# Designing a minibinder against a maleylpyruvate isomerase-like domain

The target is the mycothiol-dependent maleylpyruvate isomerase metal-binding domain-containing protein from an Anaerolineaceae bacterium.

Target sequence: MATQREICAANSASCEELTHFVNSLNEKQLGTAMPAGWTVSGVLCHLVYWDFRAITLLKQWQSTGITPTPNDFDLVNEAMRPLLLAIEPQKAVTLVIDYAQQIDSLIESLPESFFNSVQETGKTVILNRGIHRHTHMSEIKAILGFKATEIAPDSHLEP

Starting binder: MSRASRYEERFDALSFLYFRYFKRYGDNRSAIKFLRLVIIRFIREFLGDDELADDFDELWANR

Predicted starting complex, target first:
């Protein structure tokens, strides 16, 4: 089972990747359609919402103890889509960076015993934020035509 | 889309969430309280729409 230090390092690395990636997106790219009625910026706002929810949950658990929570993710994502799409694309970029930094900082600040208690529930996605970030970055990159090996075929950018 | 159409679409989505979630978790006060807290705060803080937040909050109050 990964340690708090290992999870925090992975979160930090993925947050840096996310930050560089979303700052590279122009307005046309942010408005690009994604499956199921989403846009690129809408998917960024989906990350914002789940980071905000995770922050809220961890703070509540610190205060009241770890309790079962609803896991109807598909229902919530469907209901939230029109709200998430209402957030302005450039605001989505600012928010996704801000909330990724906030949840990473919160997780770093958790007492080790509390971190371990959350981990023992099996709800590792709450603590390991990189999985969700990479899933949606990969999804967006695929739609926009990005591939890691294709990012620098243009020799005028650099060899 | 007009402001009224955007409001109606959002309220309908939230009403759908309310009825499905309440049907499944109606006697679980902790689950209801958590979802209510998270969604209403998101509407106020990220959308800045106190009217929608208040109207959604009233759905929970009338259960």
């Amino acid at each position: 089972m990964a340690t708090q230090r290992e999870i925090c390092a992975a979160n930090s690395a993925s947050c840096e990747e996310l930050t560089h990636f979303v700052n590279s997106l122009n307005e046309k790219q942010l408005g690009t359609a994604m499956p199921a009625g989403w846009t690129v910026s809408g998917v960024l706002c989906h990350l914002v919402y789940w980071d905000f929810r995770a922050i809220t949950l961890l703070k509540q658990w610190q205060s009241t103890g770890i309790t079962p929570t609803p896991n109807d993710f598909d229902l919530v994502n469907e209901a939230m889509r029109p709200l998430l799409l209402a957030i302005e694309p450039q605001k989505a970029v600012t928010l996704v960076i801000d909330y990724a930094q906030q949840i990473d900082s919160l997780i770093e600040s958790l007492p080790e015993s509390f971190f371990n208690s959350v981990q023992e529930t099996g709800k590792t996605v709450i603590l390991n934020r990189g999985i969700h970030r990479h899933t949606h970055m990969s999804e967006i990159k695929a739609i926009l035509g990005f591939k890691a090996t294709e990012i620098a075929p243009d020799s005028h950018l650099e060899p | 889309m007009s402001r009224a159409s955007r409001y109606e679409e959002r309220f309908d989505a939230l009403s759908f969430l309310y009825f499905r979630y309440f049907k499944r978790y109606g006697d679980n006060r902790s689950a209801i309280k958590f979802l209510r807290l998270v969604i209403i705060r998101f509407i106020r803080e990220f959308l800045g729409d106190d009217e929608l937040a208040d109207d959604f909050d009233e759905l929970w109050a009338n259960r």

All structures and outcomes here are computed predictions, unverified by experiment.

## Round 1

Problem: Binder R24 forms a salt bridge with target D72, F42 contacts target Y49, F52, M80, L84 and I87, and L47 touches target L83 and I87. Would R24K, F42L and L47Q make the complex more or less stable?

Solution: Far less stable, by prediction, with no reliable pose. Shrinking one hydrophobic side chain and making another polar may undermine their shared patch, though no mutation is isolated.

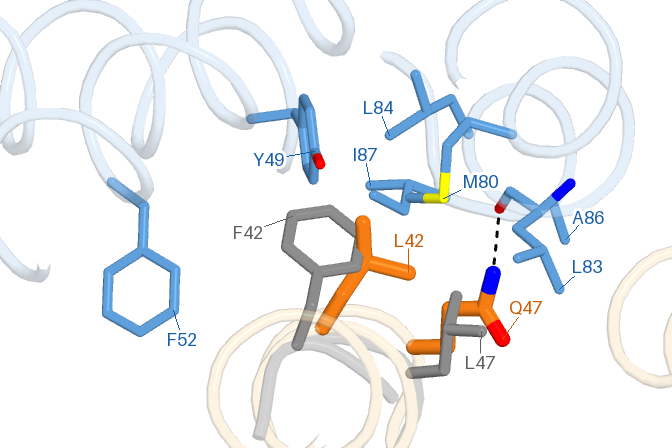
F42L and L47Q near target F52, M80, L83 and I87, with old side chains gray, new ones orange and target residues blue. In every panel, a dashed line is a polar contact in that particular model; a bond that most other predictions lack is treated as absent in the text.

## Round 2

Problem: Binder R41 rests on target F52, and L47 on L83 and I87. Is R41K with L47F favourable for binding?

Solution: Unfavourable, in the model. Both keep their partners, but binder F42 loses target I87, perhaps crowded by the new ring.

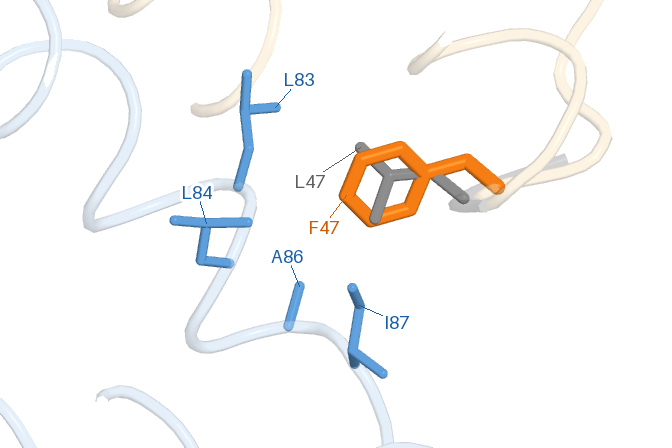
L47F with target L83, L84, A86 and I87.

## Round 3

Problem: Binder Y21 and Y25 touch target P70, Y25 also hydrogen-bonds to D72, and L47 meets L83 and I87. Would Y21F, Y25D and L47R mature affinity?

Solution: No, predicted affinity erodes sharply, and the pose is uncertain. An acid beside target D72 and a charge against hydrophobic residues are both plausible causes.

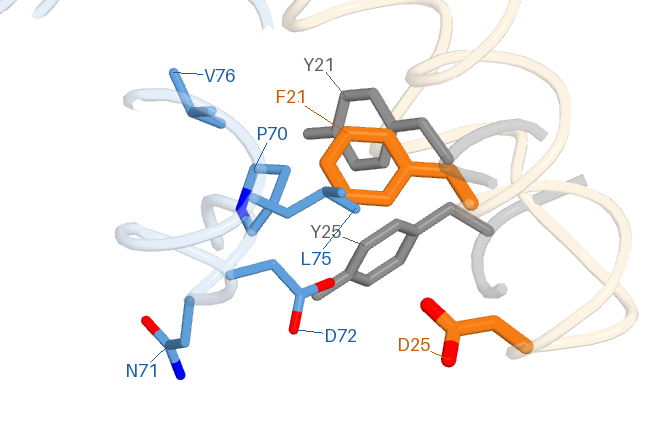
Y21F and Y25D near target P70 and D72.

## Round 4

Problem: Binder F42 sits among target Y49, F52, M80, L84 and I87. How does F42M compare with the best design so far?

Solution: It probably underperforms. Methionine gains target L83 but loses F52 and I87, suggesting that a flexible chain fills this pocket less well than a flat ring.

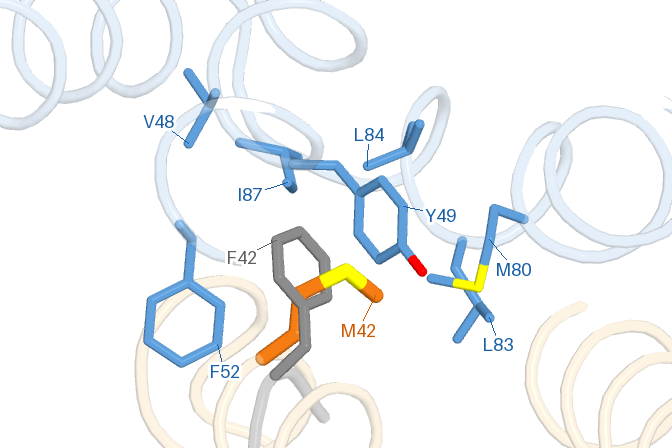
F42M among target Y49, F52, M80, L83, L84 and I87.

## Round 5

Problem: Binder L14, in the first helix, leans on target L83. Which binds more strongly, L14Y or the best design so far?

Solution: The existing design, by a wide predicted margin. Tyrosine only grazes L83. Its bulk may fit poorly, though one weakened contact hardly explains so large a drop.

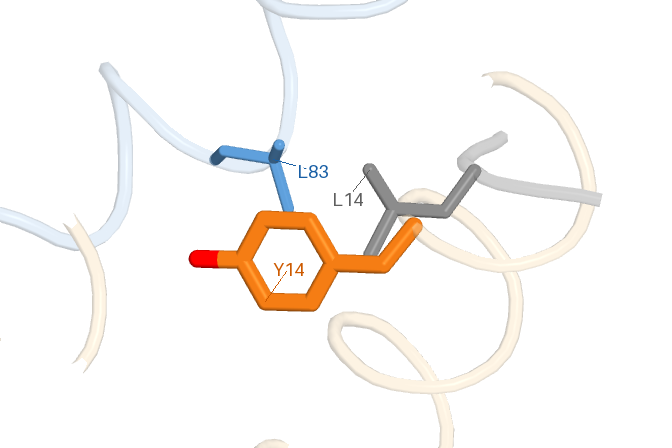
L14Y beside target L83.

## Round 6

Problem: Binder A13 touches target A79, and R24 pairs with D72. In what direction, if any, would A13V and R24M move binding?

Solution: Downward, the model predicts. Valine shifts to target P82 and methionine to L75. Losing the salt bridge may contribute, since methionine has no charge.

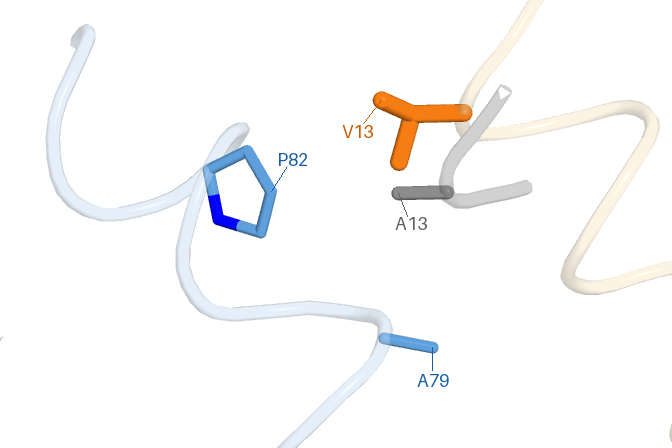
A13V with target A79 and P82.

## Round 7

Problem: Binder A13 meets target A79, while Y25, in a loop, meets P70 and D72. With A13W and Y25G, would the complex be more or less stable?

Solution: Less stable, as computed. Neither new residue holds a steady contact, and binder R24 stops packing against target D72. Tryptophan may be too large, while glycine lacks a side chain to reach D72.

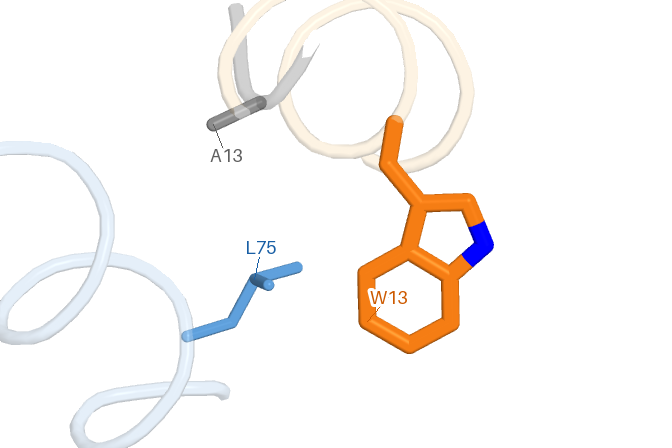
A13W near target L75, with the old binder laid onto the new pose.

## Round 8

Problem: Binder R20 touches target L75, and Y25 touches P70 and D72. Binder F46 contacts target V48, F52, L95 and Y99, with a backbone hydrogen bond to K91. Are R20L, Y25K and F46Y together favourable?

Solution: They are predicted to be strongly unfavourable, leaving no dependable pose. A hydroxyl in the largely hydrophobic pocket around F46 could be costly, as could losing the ring at 25.

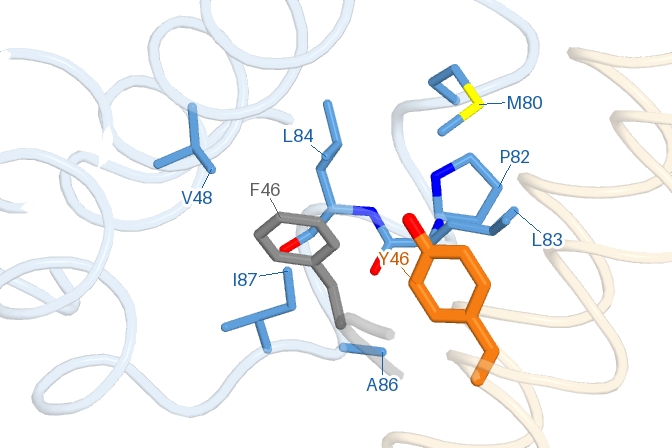
F46Y with target V48, M80, L83 and I87, the variant laid onto the earlier design's pose.

## Round 9

Problem: Binder R10 lies against target L83, and A31 against P70. Would R10T with A31T be affinity-maturing?

Solution: No, modelled affinity falls. Both threonines keep those contacts, but binder R24 and Y25 stop packing on target D72. A branched side chain at 31 may push the neighbouring loop away.

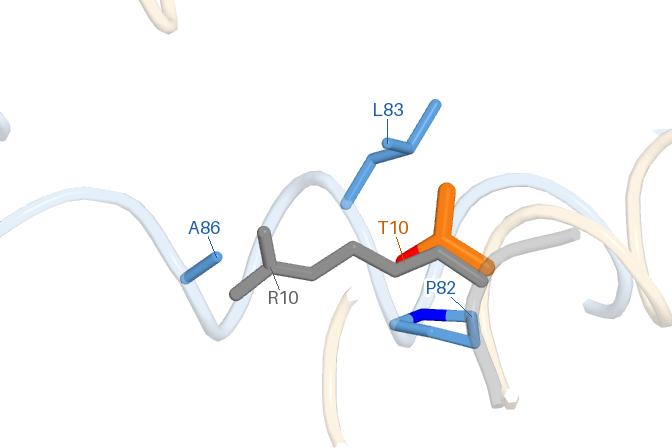
R10T with target P82, L83 and A86.

## Round 10

Problem: Binder A31, early in the second helix, contacts target P70. How does A31G compare with the best design so far?

Solution: It probably outperforms it, and is carried forward. Glycine only brushes P70, while binder E45 gains target F52. Removing the methyl group may let the helix settle better, although the contacts do not establish this.

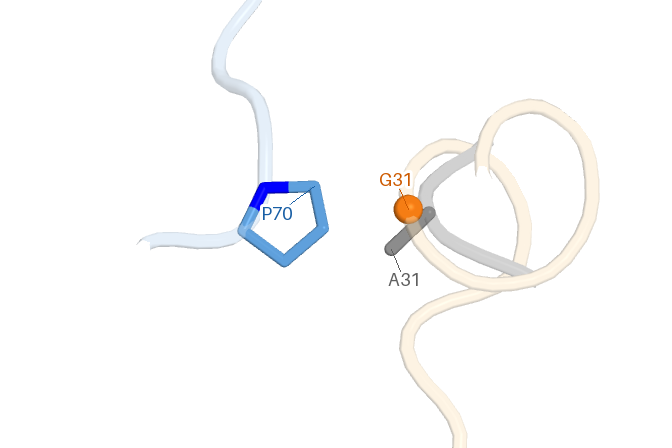
A31G beside target P70.

## Round 11

Problem: Binder Y25 now touches only target D72, and V38 contacts Y49, F52, R53 and T56. Which binds more strongly, the variant with Y25H and V38L or the best design so far?

Solution: The variant is predicted to be stronger, and both mutations stay. Histidine touches target P70 and hydrogen-bonds to D72. Leucine keeps valine's partners, perhaps filling the space more fully. Binder Y21 gains a hydrogen bond to the backbone of target P70, while a few contacts elsewhere lapse.

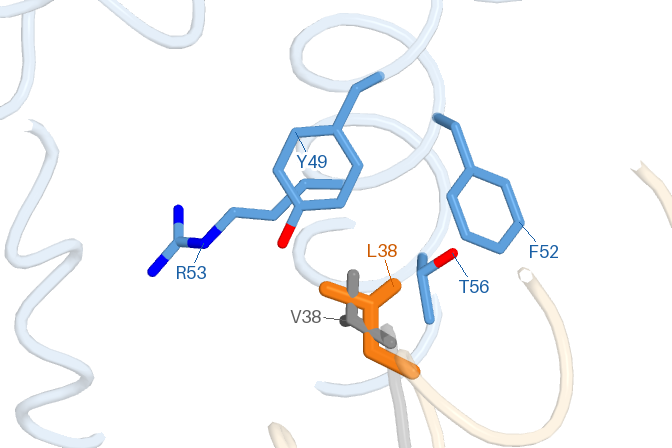
V38L among target Y49, F52, R53 and T56.

## Round 12

Problem: Binder A13 now skims target A79 and L83, and E45 skims F52 and Y99. Which way, if any, would A13S and E45T move binding?

Solution: Predicted binding stays about level, and neither is kept. Serine hydrogen-bonds to the backbone of target A79, and threonine grazes Y99. Binder R41 loses a hydrogen bond to target T56, possibly cancelling the gain.

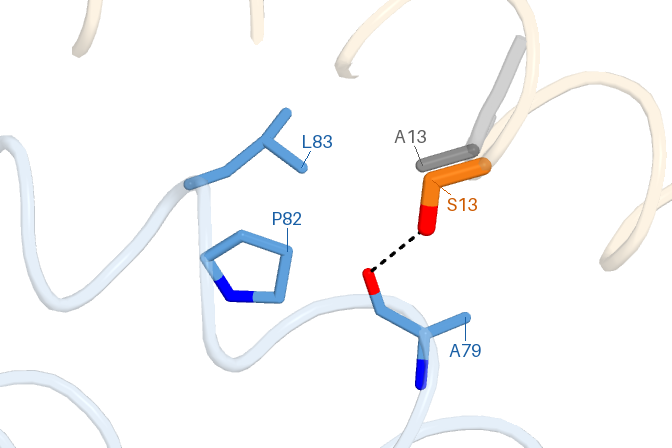
A13S with target A79, P82 and L83.

## Round 13

Problem: Binder R10 touches target L83 and R20 touches L75, while Y21 contacts P70 and D72 and hydrogen-bonds to the P70 backbone. Would R10L, R20T and Y21T make the complex more or less stable?

Solution: About equally stable in the model, so none is retained. Leucine adds target P82, T20 keeps L75, and T21 keeps only its packing on P70. Nonpolar contact may offset the lost hydrogen bond, and neither arginine appears essential.

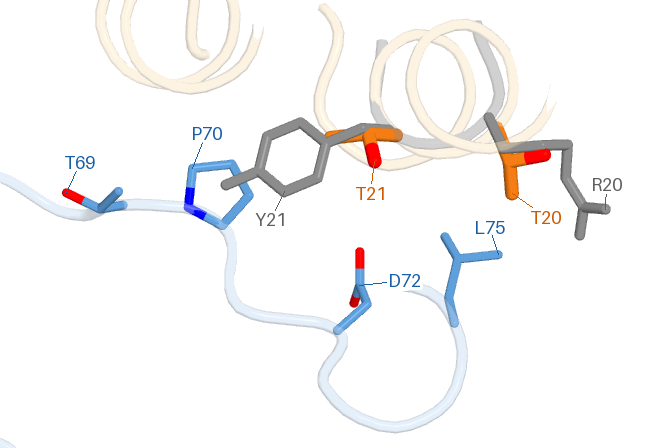
Y21T and R20T with target T69, P70, D72 and L75.

## Round 14

Problem: Binder F16, R44 and W60, one in each helix, currently make no steady target contact. Are F16Y, R44K and W60H together favourable?

Solution: Favourable, by prediction, and all are carried forward. Only Y16 reaches the target, at L75, and binder I39 gains target Y49 and M80. Tyrosine may suit a partly exposed edge, but the other mutations could act through the binder's fold.

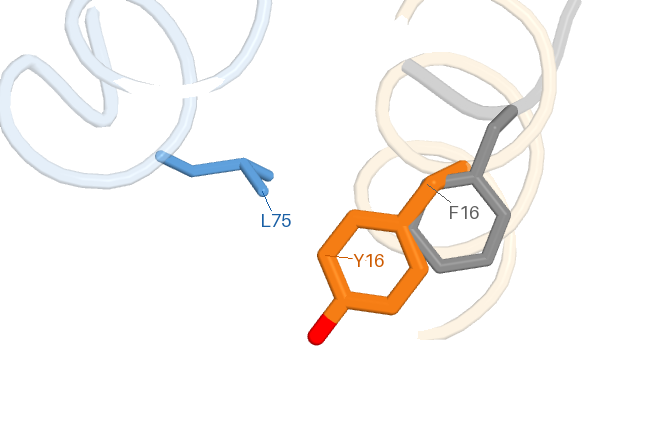
F16Y beside target L75.

## Round 15

Problem: Binder H25 contacts target P70 and D72, hydrogen-bonding to the latter. Would the reversal H25Y mature affinity?

Solution: No, it erodes predicted affinity. Tyrosine keeps both contacts but loses the hydrogen bond, and binder R41 loses its bond to target T56. This isolates a benefit of histidine, whose shorter reach probably suits D72 in this design.

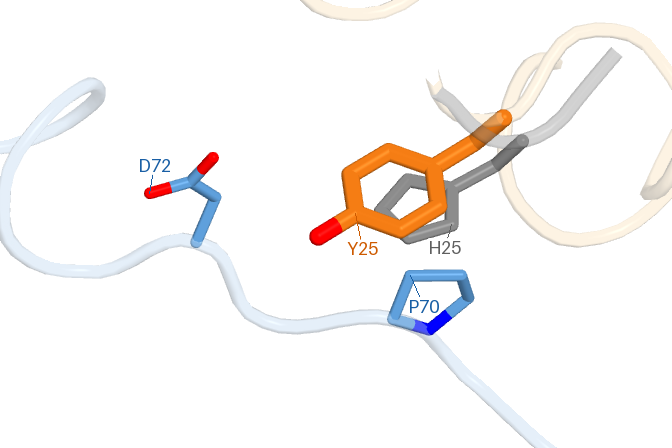
H25Y with target P70 and D72.

## Round 16

Problem: Binder A61, in the third helix, has no lasting target contact. How does A61K compare with the best design so far?

Solution: It probably underperforms. Lysine also stays clear of the target, yet binder L38 and I39 lose target Y49 as other contacts shift. Any effect seems indirect, and the contacts leave its cause unclear.

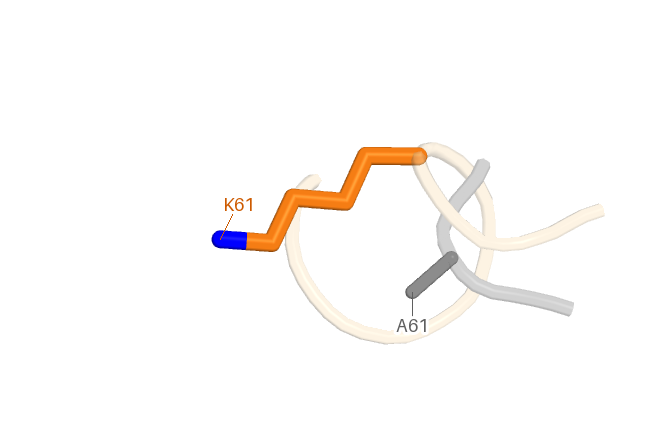
A61K, with the old binder laid onto the new pose and no target residue close enough to draw.

## What this target wants

The best design overall comes from round 14 and carries F16Y, Y25H, A31G, V38L, R44K and W60H. It is predicted to be far better than the start, with a confidently modelled interface.

Final binder: MSRASRYEERFDALSYLYFRYFKRHGDNRSGIKFLRLLIIRFIKEFLGDDELADDFDELHANR

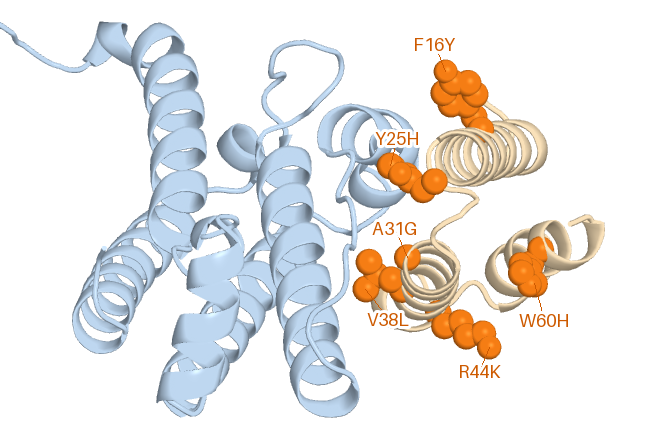
The final complex, target pale blue and binder pale orange, with side chains that differ from the start as orange spheres.

The predictions favor a hydrophobic second helix. Binder F34, L38, I39, F42, F46 and L47 cover the target surface around Y49, F52, L57, M80 and I87, with phenylalanine preferred to methionine at 42. In the first helix, they favor leucine over tyrosine at 14, against target L83, and a small residue at 13, facing A79. Binder Y16 and L17 cover target L75.

Around target P70 and D72, they favor glycine at binder position 31 and polar partners nearby: histidine at 25, with R24 supplying a salt bridge.

They argue against bulk at binder positions 13, 14 and 31, polar residues at 46 and 47, acid near target D72, and lysine at 61. Most of these cautions rest on combined mutations, with only L14Y and A61K tested alone.